Scientist: The target is a polyketide cyclase from Hymenobacteraceae.

Target sequence: MPTLEDSILIQAPPEELFWLSQDYTKRLDWDKYLRAAYLKHGIHKAGKGVEAYCESQKGIGMTVRYVSFNPPQQVAMEMTKGPWVFKKFSGSWRFKEVANGQTRVFFRYNFQAKAGAIGHLLMNPFLKWLLMTDIKNRLRYFKEAAEQQ

Starting minibinder: DLVEFVKSFSVNAEEALALLSKGPSPEAYEAIQAAAFIIRLVLENYLADAKDPESLKAKARLEDKLKRFQDLYDKYFNN

In silico complex, binder last:
């Protein structure tokens, strides 16, 4: 099961960054890849077991559920509904303070493509490339938002 | 990065082509369709206006692979 991760250095404390990343009322302000983002079932605050919906600018939607929620250090979610190309999909954030007011933010995807053995040879490099590009862009957008405050 | 993706994909595409050359099957049909989809998407959306040497090499690699997947499709399913 492929794992993709990148990190970025942000001039802000981990507590501030954790809550900015998980605040769906602000998600569309900084995450330019998305056109919709909200917590489901009328829930106002992220937490373990809560579901969230995100939709890309091209209308590709995904529902995830929080499977760990450990502020300010770590949060993880897994797909419960999403694109047919994924058999499994999960994401996580980690926040590691490296100096006073300075945090290294990690974002990770784990995925399994819905394909047979030969299909995986083709899908894995393609999905790795797309998702890695998404990780890098999301981290950059997040840094810009966090450092403008 | 696009160029590194094309190199990695091309290596895996060679392995896929070798395995698919053993004959038609439902898995072969699906794998060929997946390869064609990926390659056309990349050519059309990321390499359509390629002009630098590295992007032109990447485009040529994908065009070669596409032709070979198309040839297998024609051999197995459309002759």
């Amino acid at each position: 099961m492929p794992t993709l991760e990148d990190s970025i250095l942000i001039q802000a404390p981990p507590e501030e960054l954790f809550w900015l990343s998980q605040d769906y009322t602000k998600r569309l302000d900084w995450d330019k890849y998305l056109r919709a983002a909200y917590l489901k079932h009328g829930i106002h605050k992220a937490g373990k077991g809560v579901e969230a919906y995100c939709e890309s600018q091209k209308g590709i939607g995904m529902t995830v559920r929080y499977v760990s929620f450990n502020p300010p250090q770590q949060v993880a979610m897994e797909m419960t509904k999403g694109p047919w190309v994924f058999k499994k999909f999960s994401g996580s954030w980690r926040f590691k303070e490296v100096a006073n007011g300075q945090t290294r933010v990690f974002f990770r995807y784990n995925f399994q493509a819905k394909a047979g053995a030969i299909g995986h040879l083709l899908m894995n490099p393609f999905l790795k490339w797309l998702l890695m590009t998404d990780i890098k862009n999301r981290l950059r957008y997040f840094k810009e938002a966090a450092e403008q405050q | 990065d696009l160029v590194e993706f094309v190199k990695s994909f091309s290596v895996n595409a060679e392995e896929a082509l070798a395995l698919l050359s053993k004959g038609p099957s439902p898995e072969a049909y699906e794998a060929i369709q997946a390869a064609a989809f990926i390659i056309r998407l990349v050519l059309e959306n990321y390499l359509a206006d390629a002009k630098d040497p590295e992007s032109l090499k990447a485009k040529a690699r994908l065009e070669d692979k596409l032709k070979r997947f198309q040839d297998l499709y024609d051999k197995y399913f459309n002759n």

Colleague: All structures and outcomes here are computed predictions, not measurements, so real binding may differ.

Scientist: What does A34I do, in the binder's second helix?

Colleague: Ala34 has no steady contact with the target. The mutation is predicted to stabilize the complex, and this mutant becomes the working design. Isoleucine reaches target Gly119, Leu122 and Met123, probably filling a hydrophobic gap that alanine leaves open.

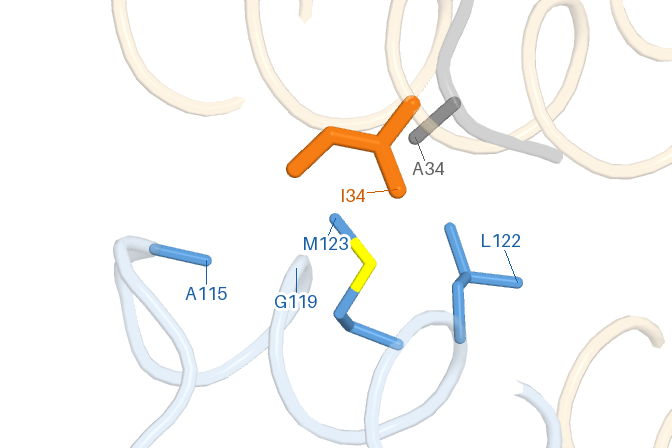
A34I beside target Gly119, Leu122 and Met123, with the old side chain gray, the new one orange and target residues blue. Only one of the repeated predictions is pictured each time, with dashes for its possible hydrogen bonds; only those that persist from model to model count as bonds in the text.

Scientist: What about I34W+F37I?

Colleague: Ile34 holds those three contacts, while binder Phe37 grazes target Trp84, Val85 and Phe126. The pair is predicted to destabilize the complex, so both residues stay. Trp34 meets target Trp84, Val85 and Met123 but leaves Gly119 and Leu122, and Ile37 has no steady partner. Tryptophan may be too bulky for isoleucine's niche.

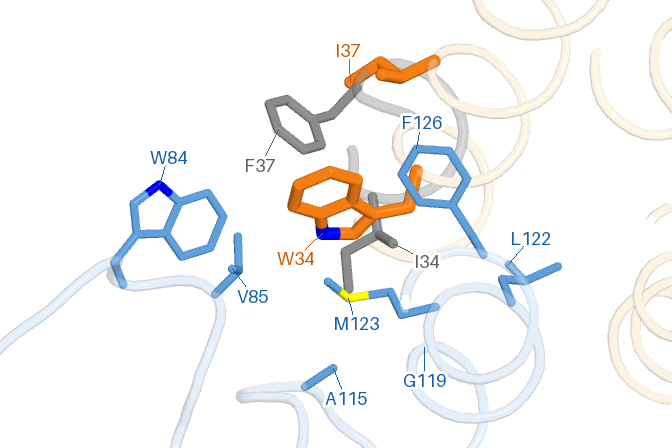
I34W+F37I with target Trp84, Val85, Leu122 and Met123.

Scientist: And D1Y+A31L?

Colleague: Asp1, at the binder's tip, skims target Trp129, and second-helix Ala31 rests on target Ile118. A less stable complex is predicted, and neither mutation is kept. Tyr1 engages target Trp129 and Thr133, and Leu31 adds Leu122, but binder Leu19 and Leu20 lose Ile118, and Phe5 loses Pro125. Added bulk may displace the first helix.

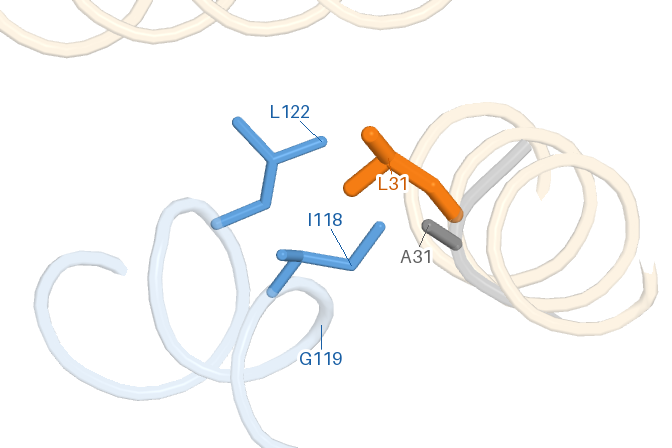
A31L near target Ile118, Gly119 and Leu122.

Scientist: How does F5L+N45D fare?

Colleague: First-helix Phe5 lies against target Pro125, Phe126 and Trp129, while second-helix Asn45 brushes Lys58. Predicted stability hardly moves, so the working design stands. Both replacements keep those partners, and gains elsewhere on target Pro125 and Phe126 may offset losses on Leu122 and Met123.

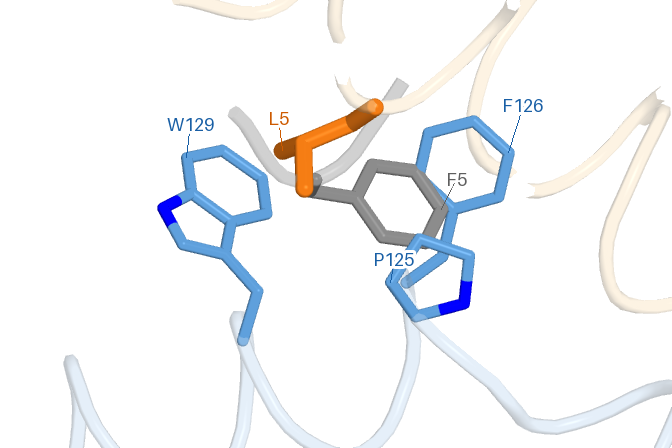
F5L with target Pro125, Phe126 and Trp129.

Scientist: What happens with A16V+L41F?

Colleague: Ala16, in the first helix, contacts target Leu122, and Leu41, in the second, contacts Phe126. Together the mutations are predicted to stabilize the complex, and both join the working design. Val16 spans target Ile118, Leu121 and Leu122, while Phe41 adds Leu130. Broader hydrophobic coverage plausibly outweighs contacts lost elsewhere with Leu121 and Leu122, though neither mutation can take sole credit.

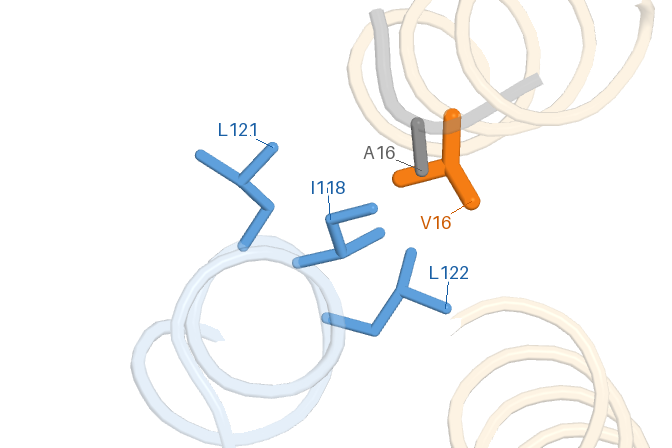
A16V beside target Ile118, Leu121 and Leu122.

Scientist: And A35L+F41L, both in the second helix?

Colleague: Ala35 only just reaches target Leu122, and Phe41 covers Phe126 and Leu130. This mutant is predicted to destabilize the complex and is dropped. Leu35 settles against Leu122, but Leu41 misses Leu130, and binder Ala31 loses Ile118. The shorter reach at 41 may be responsible.

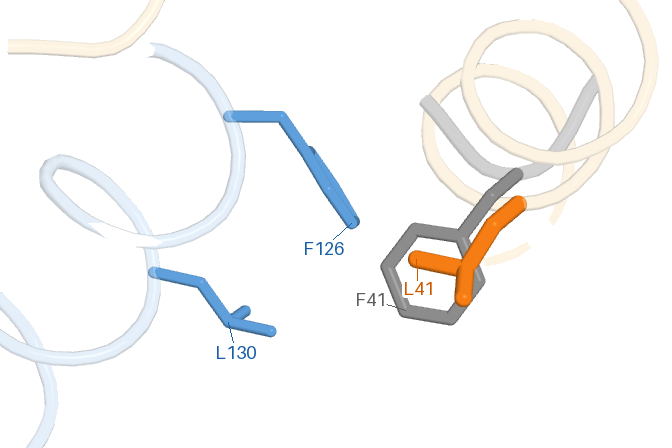
F41L with target Phe126 and Leu130.

Scientist: What does F69M do, in the third helix?

Colleague: Phe69 makes only glancing contact with target Leu122. The prediction is essentially unchanged, and phenylalanine stays. Methionine finds no steady partner, suggesting that this position contributes little to the interface.

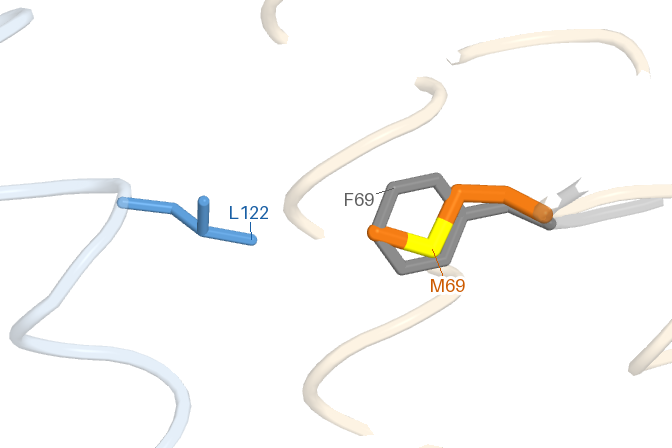
F69M near target Leu122.

Scientist: How about V16R+A31Y?

Colleague: Both original residues touch target Ile118, with Val16 also on Leu121 and Leu122. Strong destabilization is predicted, so the working design holds. Tyr31 adds Leu122, but Arg16 merely grazes Leu121. Binder Asn12 loses its hydrogen bond to the Leu121 backbone, and binder Leu20 and Glu30 lose contacts too. Charge on a hydrophobic patch and crowding at 31 could both contribute.

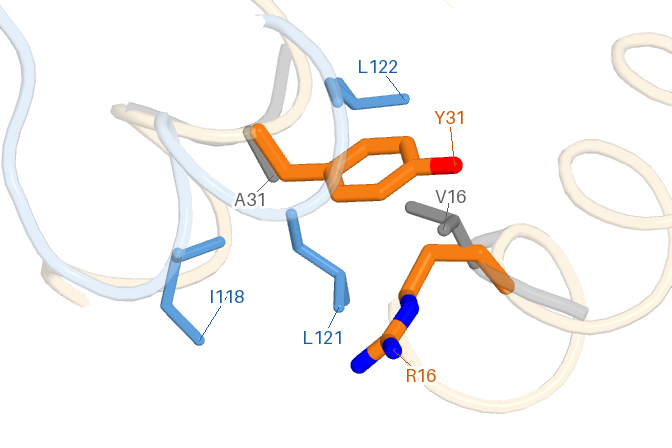
V16R+A31Y with target Ile118, Leu121 and Leu122, the old binder overlaid on the new pose.

Scientist: And F37M?

Colleague: In the working design, Phe37 now leans on target Trp84 and Val85. The mutation is predicted to be about neutral and is not adopted. Methionine keeps Trp84 and trades Val85 for Met123, apparently an even hydrophobic exchange.

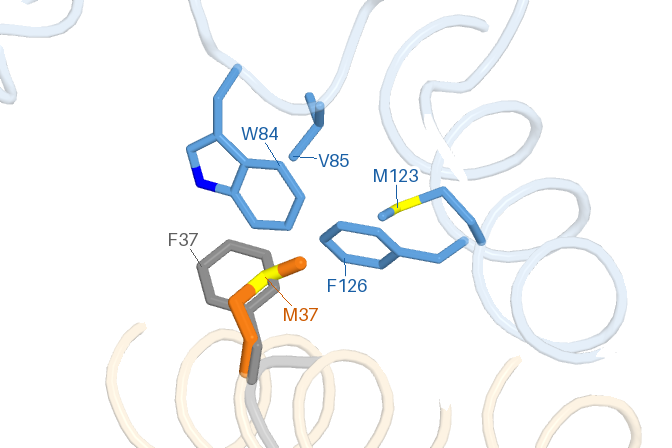
F37M among target Trp84, Val85, Met123 and Phe126.

Scientist: What comes of E30T+F41I?

Colleague: Second-helix Glu30 touches target Ala115 and hydrogen-bonds to the Gly116 backbone, while Phe41 bridges Phe126 and Leu130. The complex is predicted to be destabilized, so both are retained. Thr30 has no steady contact, and Ile41 reaches only Phe126. Either loss could explain it.

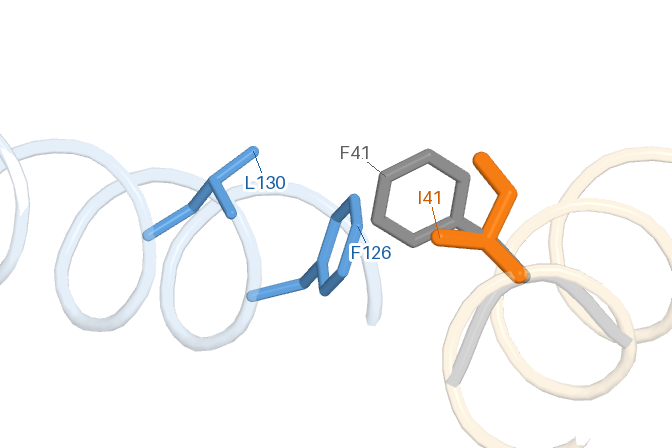
F41I beside target Phe126 and Leu130.

Scientist: What about F9L+A31W?

Colleague: First-helix Phe9 sits on target Leu122, and Ala31 on Ile118. This pair is predicted to destabilize the complex greatly and is set aside. Leu9 scarcely reaches Leu122. Trp31 keeps Ile118, but binder Leu20 loses it, and Glu30 releases target Ala115 and Gly116. A large ring may wedge the surfaces apart, though Leu9 could share the blame.

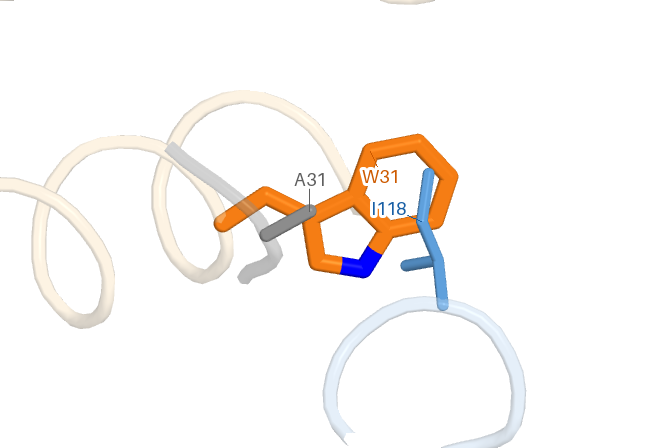
A31W next to target Ile118.

Scientist: And A13D, in the first helix?

Colleague: Ala13 lightly touches target Leu122. Aspartate is predicted to destabilize the complex, so alanine stays. Asp13 makes no steady contact, and binder Asn12 loses its hydrogen bond to target Leu121. A negative charge probably suits this hydrophobic neighborhood poorly.

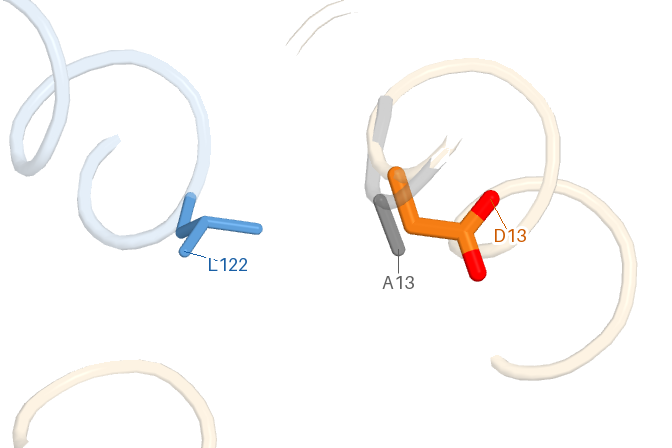
A13D near target Leu122.

Scientist: How does A35M compare?

Colleague: Ala35 is at the fringe of target Leu122. Predicted stability stays about level, and the working design is unchanged. Met35 makes fuller contact with Leu122 while binder Val16 loses Ile118, so the effects may cancel.

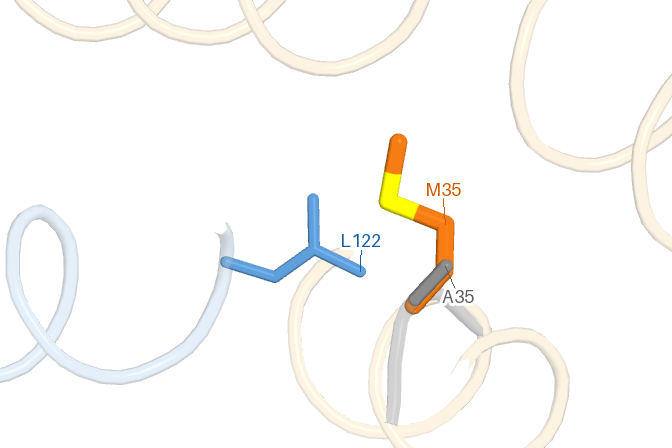
A35M beside target Leu122.

Scientist: What does I38P do?

Colleague: Ile38, midway along the second helix, nestles among target Leu122, Met123 and Phe126. The predicted destabilization is large, and isoleucine remains. Pro38 keeps Met123 and Phe126 but loses Leu122, and binder Asn12, Val16 and Glu30 also lose contacts. Proline cannot donate a backbone hydrogen bond, so it likely distorts the helix.

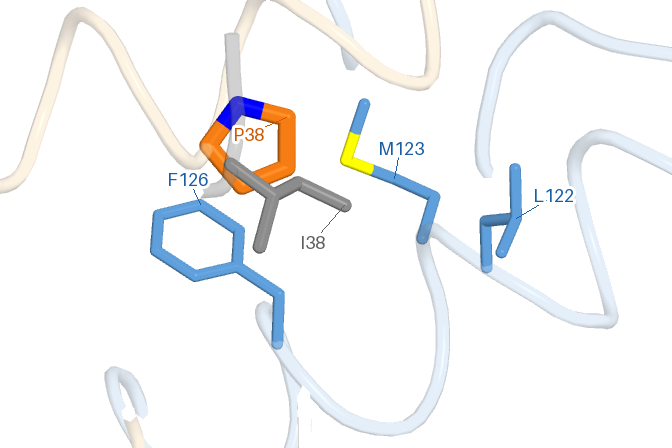
I38P with target Leu122, Met123 and Phe126.

Scientist: And E30W+A35V?

Colleague: Glu30 holds the target loop at Ala115 and Gly116, while Ala35 skims Leu122. This mutant is predicted to destabilize the complex severely and is discarded. Val35 contacts Leu122, but Trp30 has no steady partner, and binder Asn12 loses its hydrogen bond. As with Thr30, releasing the loop may matter, though neither mutant isolates position 30.

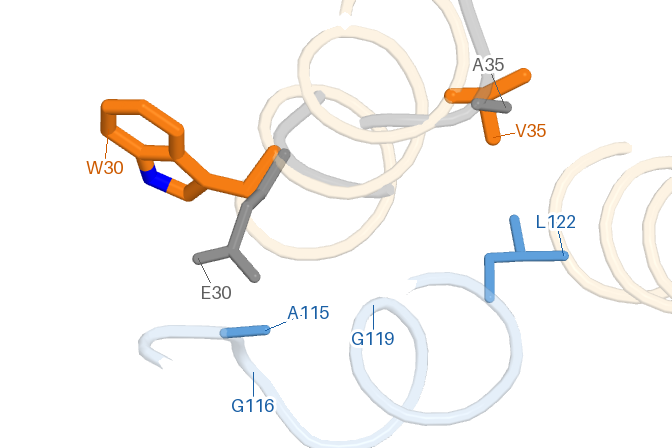
E30W+A35V with target Ala115, Gly116, Gly119 and Leu122.

Scientist: What about L2V+A13Q?

Colleague: In the first helix, Leu2 rests on target Trp129, and Ala13 grazes Leu122. The combination is predicted to stabilize the complex and is carried forward. Val2 and Gln13 keep much the same contacts, while binder Phe9 gains target Pro125 and Asn12 loses its hydrogen bond to Leu121. These contacts don't clearly explain the gain.

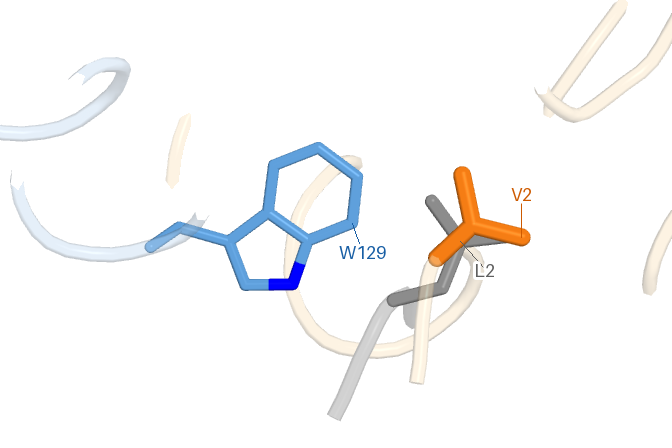
L2V beside target Trp129.

Scientist: Which design comes out best overall?

Colleague: The one carrying L2V+A13Q+A16V+A34I+L41F. It is predicted to form a far more stable complex than the starting design, with a confidently modelled interface.

Its sequence: DVVEFVKSFSVNQEEVLALLSKGPSPEAYEAIQIAAFIIRFVLENYLADAKDPESLKAKARLEDKLKRFQDLYDKYFNN

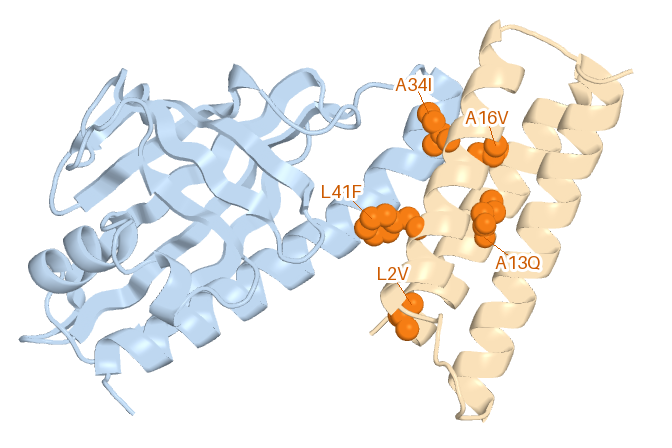
The whole final complex, with the target pale blue, the binder pale orange and side chains that differ from the start as orange spheres.

Scientist: So what does this target want from a binder?

Colleague: The predictions favor hydrophobic coverage of the target's helical stretch from Ile118 to Leu130. On the binder, that means branched aliphatic side chains at 16, 34 and 38 around target Leu122, with Ile34 the only gain shown in isolation, and phenylalanine at 41 to span Phe126 and Leu130. Binder Val2, Phe5 and Tyr46 cover target Trp129, and Phe9 covers Leu122 and Pro125. At the edges, binder Glu30 and Asn45 hydrogen-bond to the target's Gly116 backbone and Lys58, respectively.

Methionine is tolerated at binder positions 35, 37 and 69. The predictions argue against proline at 38 and aspartate at 13. Less certainly, because those mutations come in pairs, they favor keeping Glu30 and a small residue at 31, and avoiding arginine at 16 and tryptophan at 34.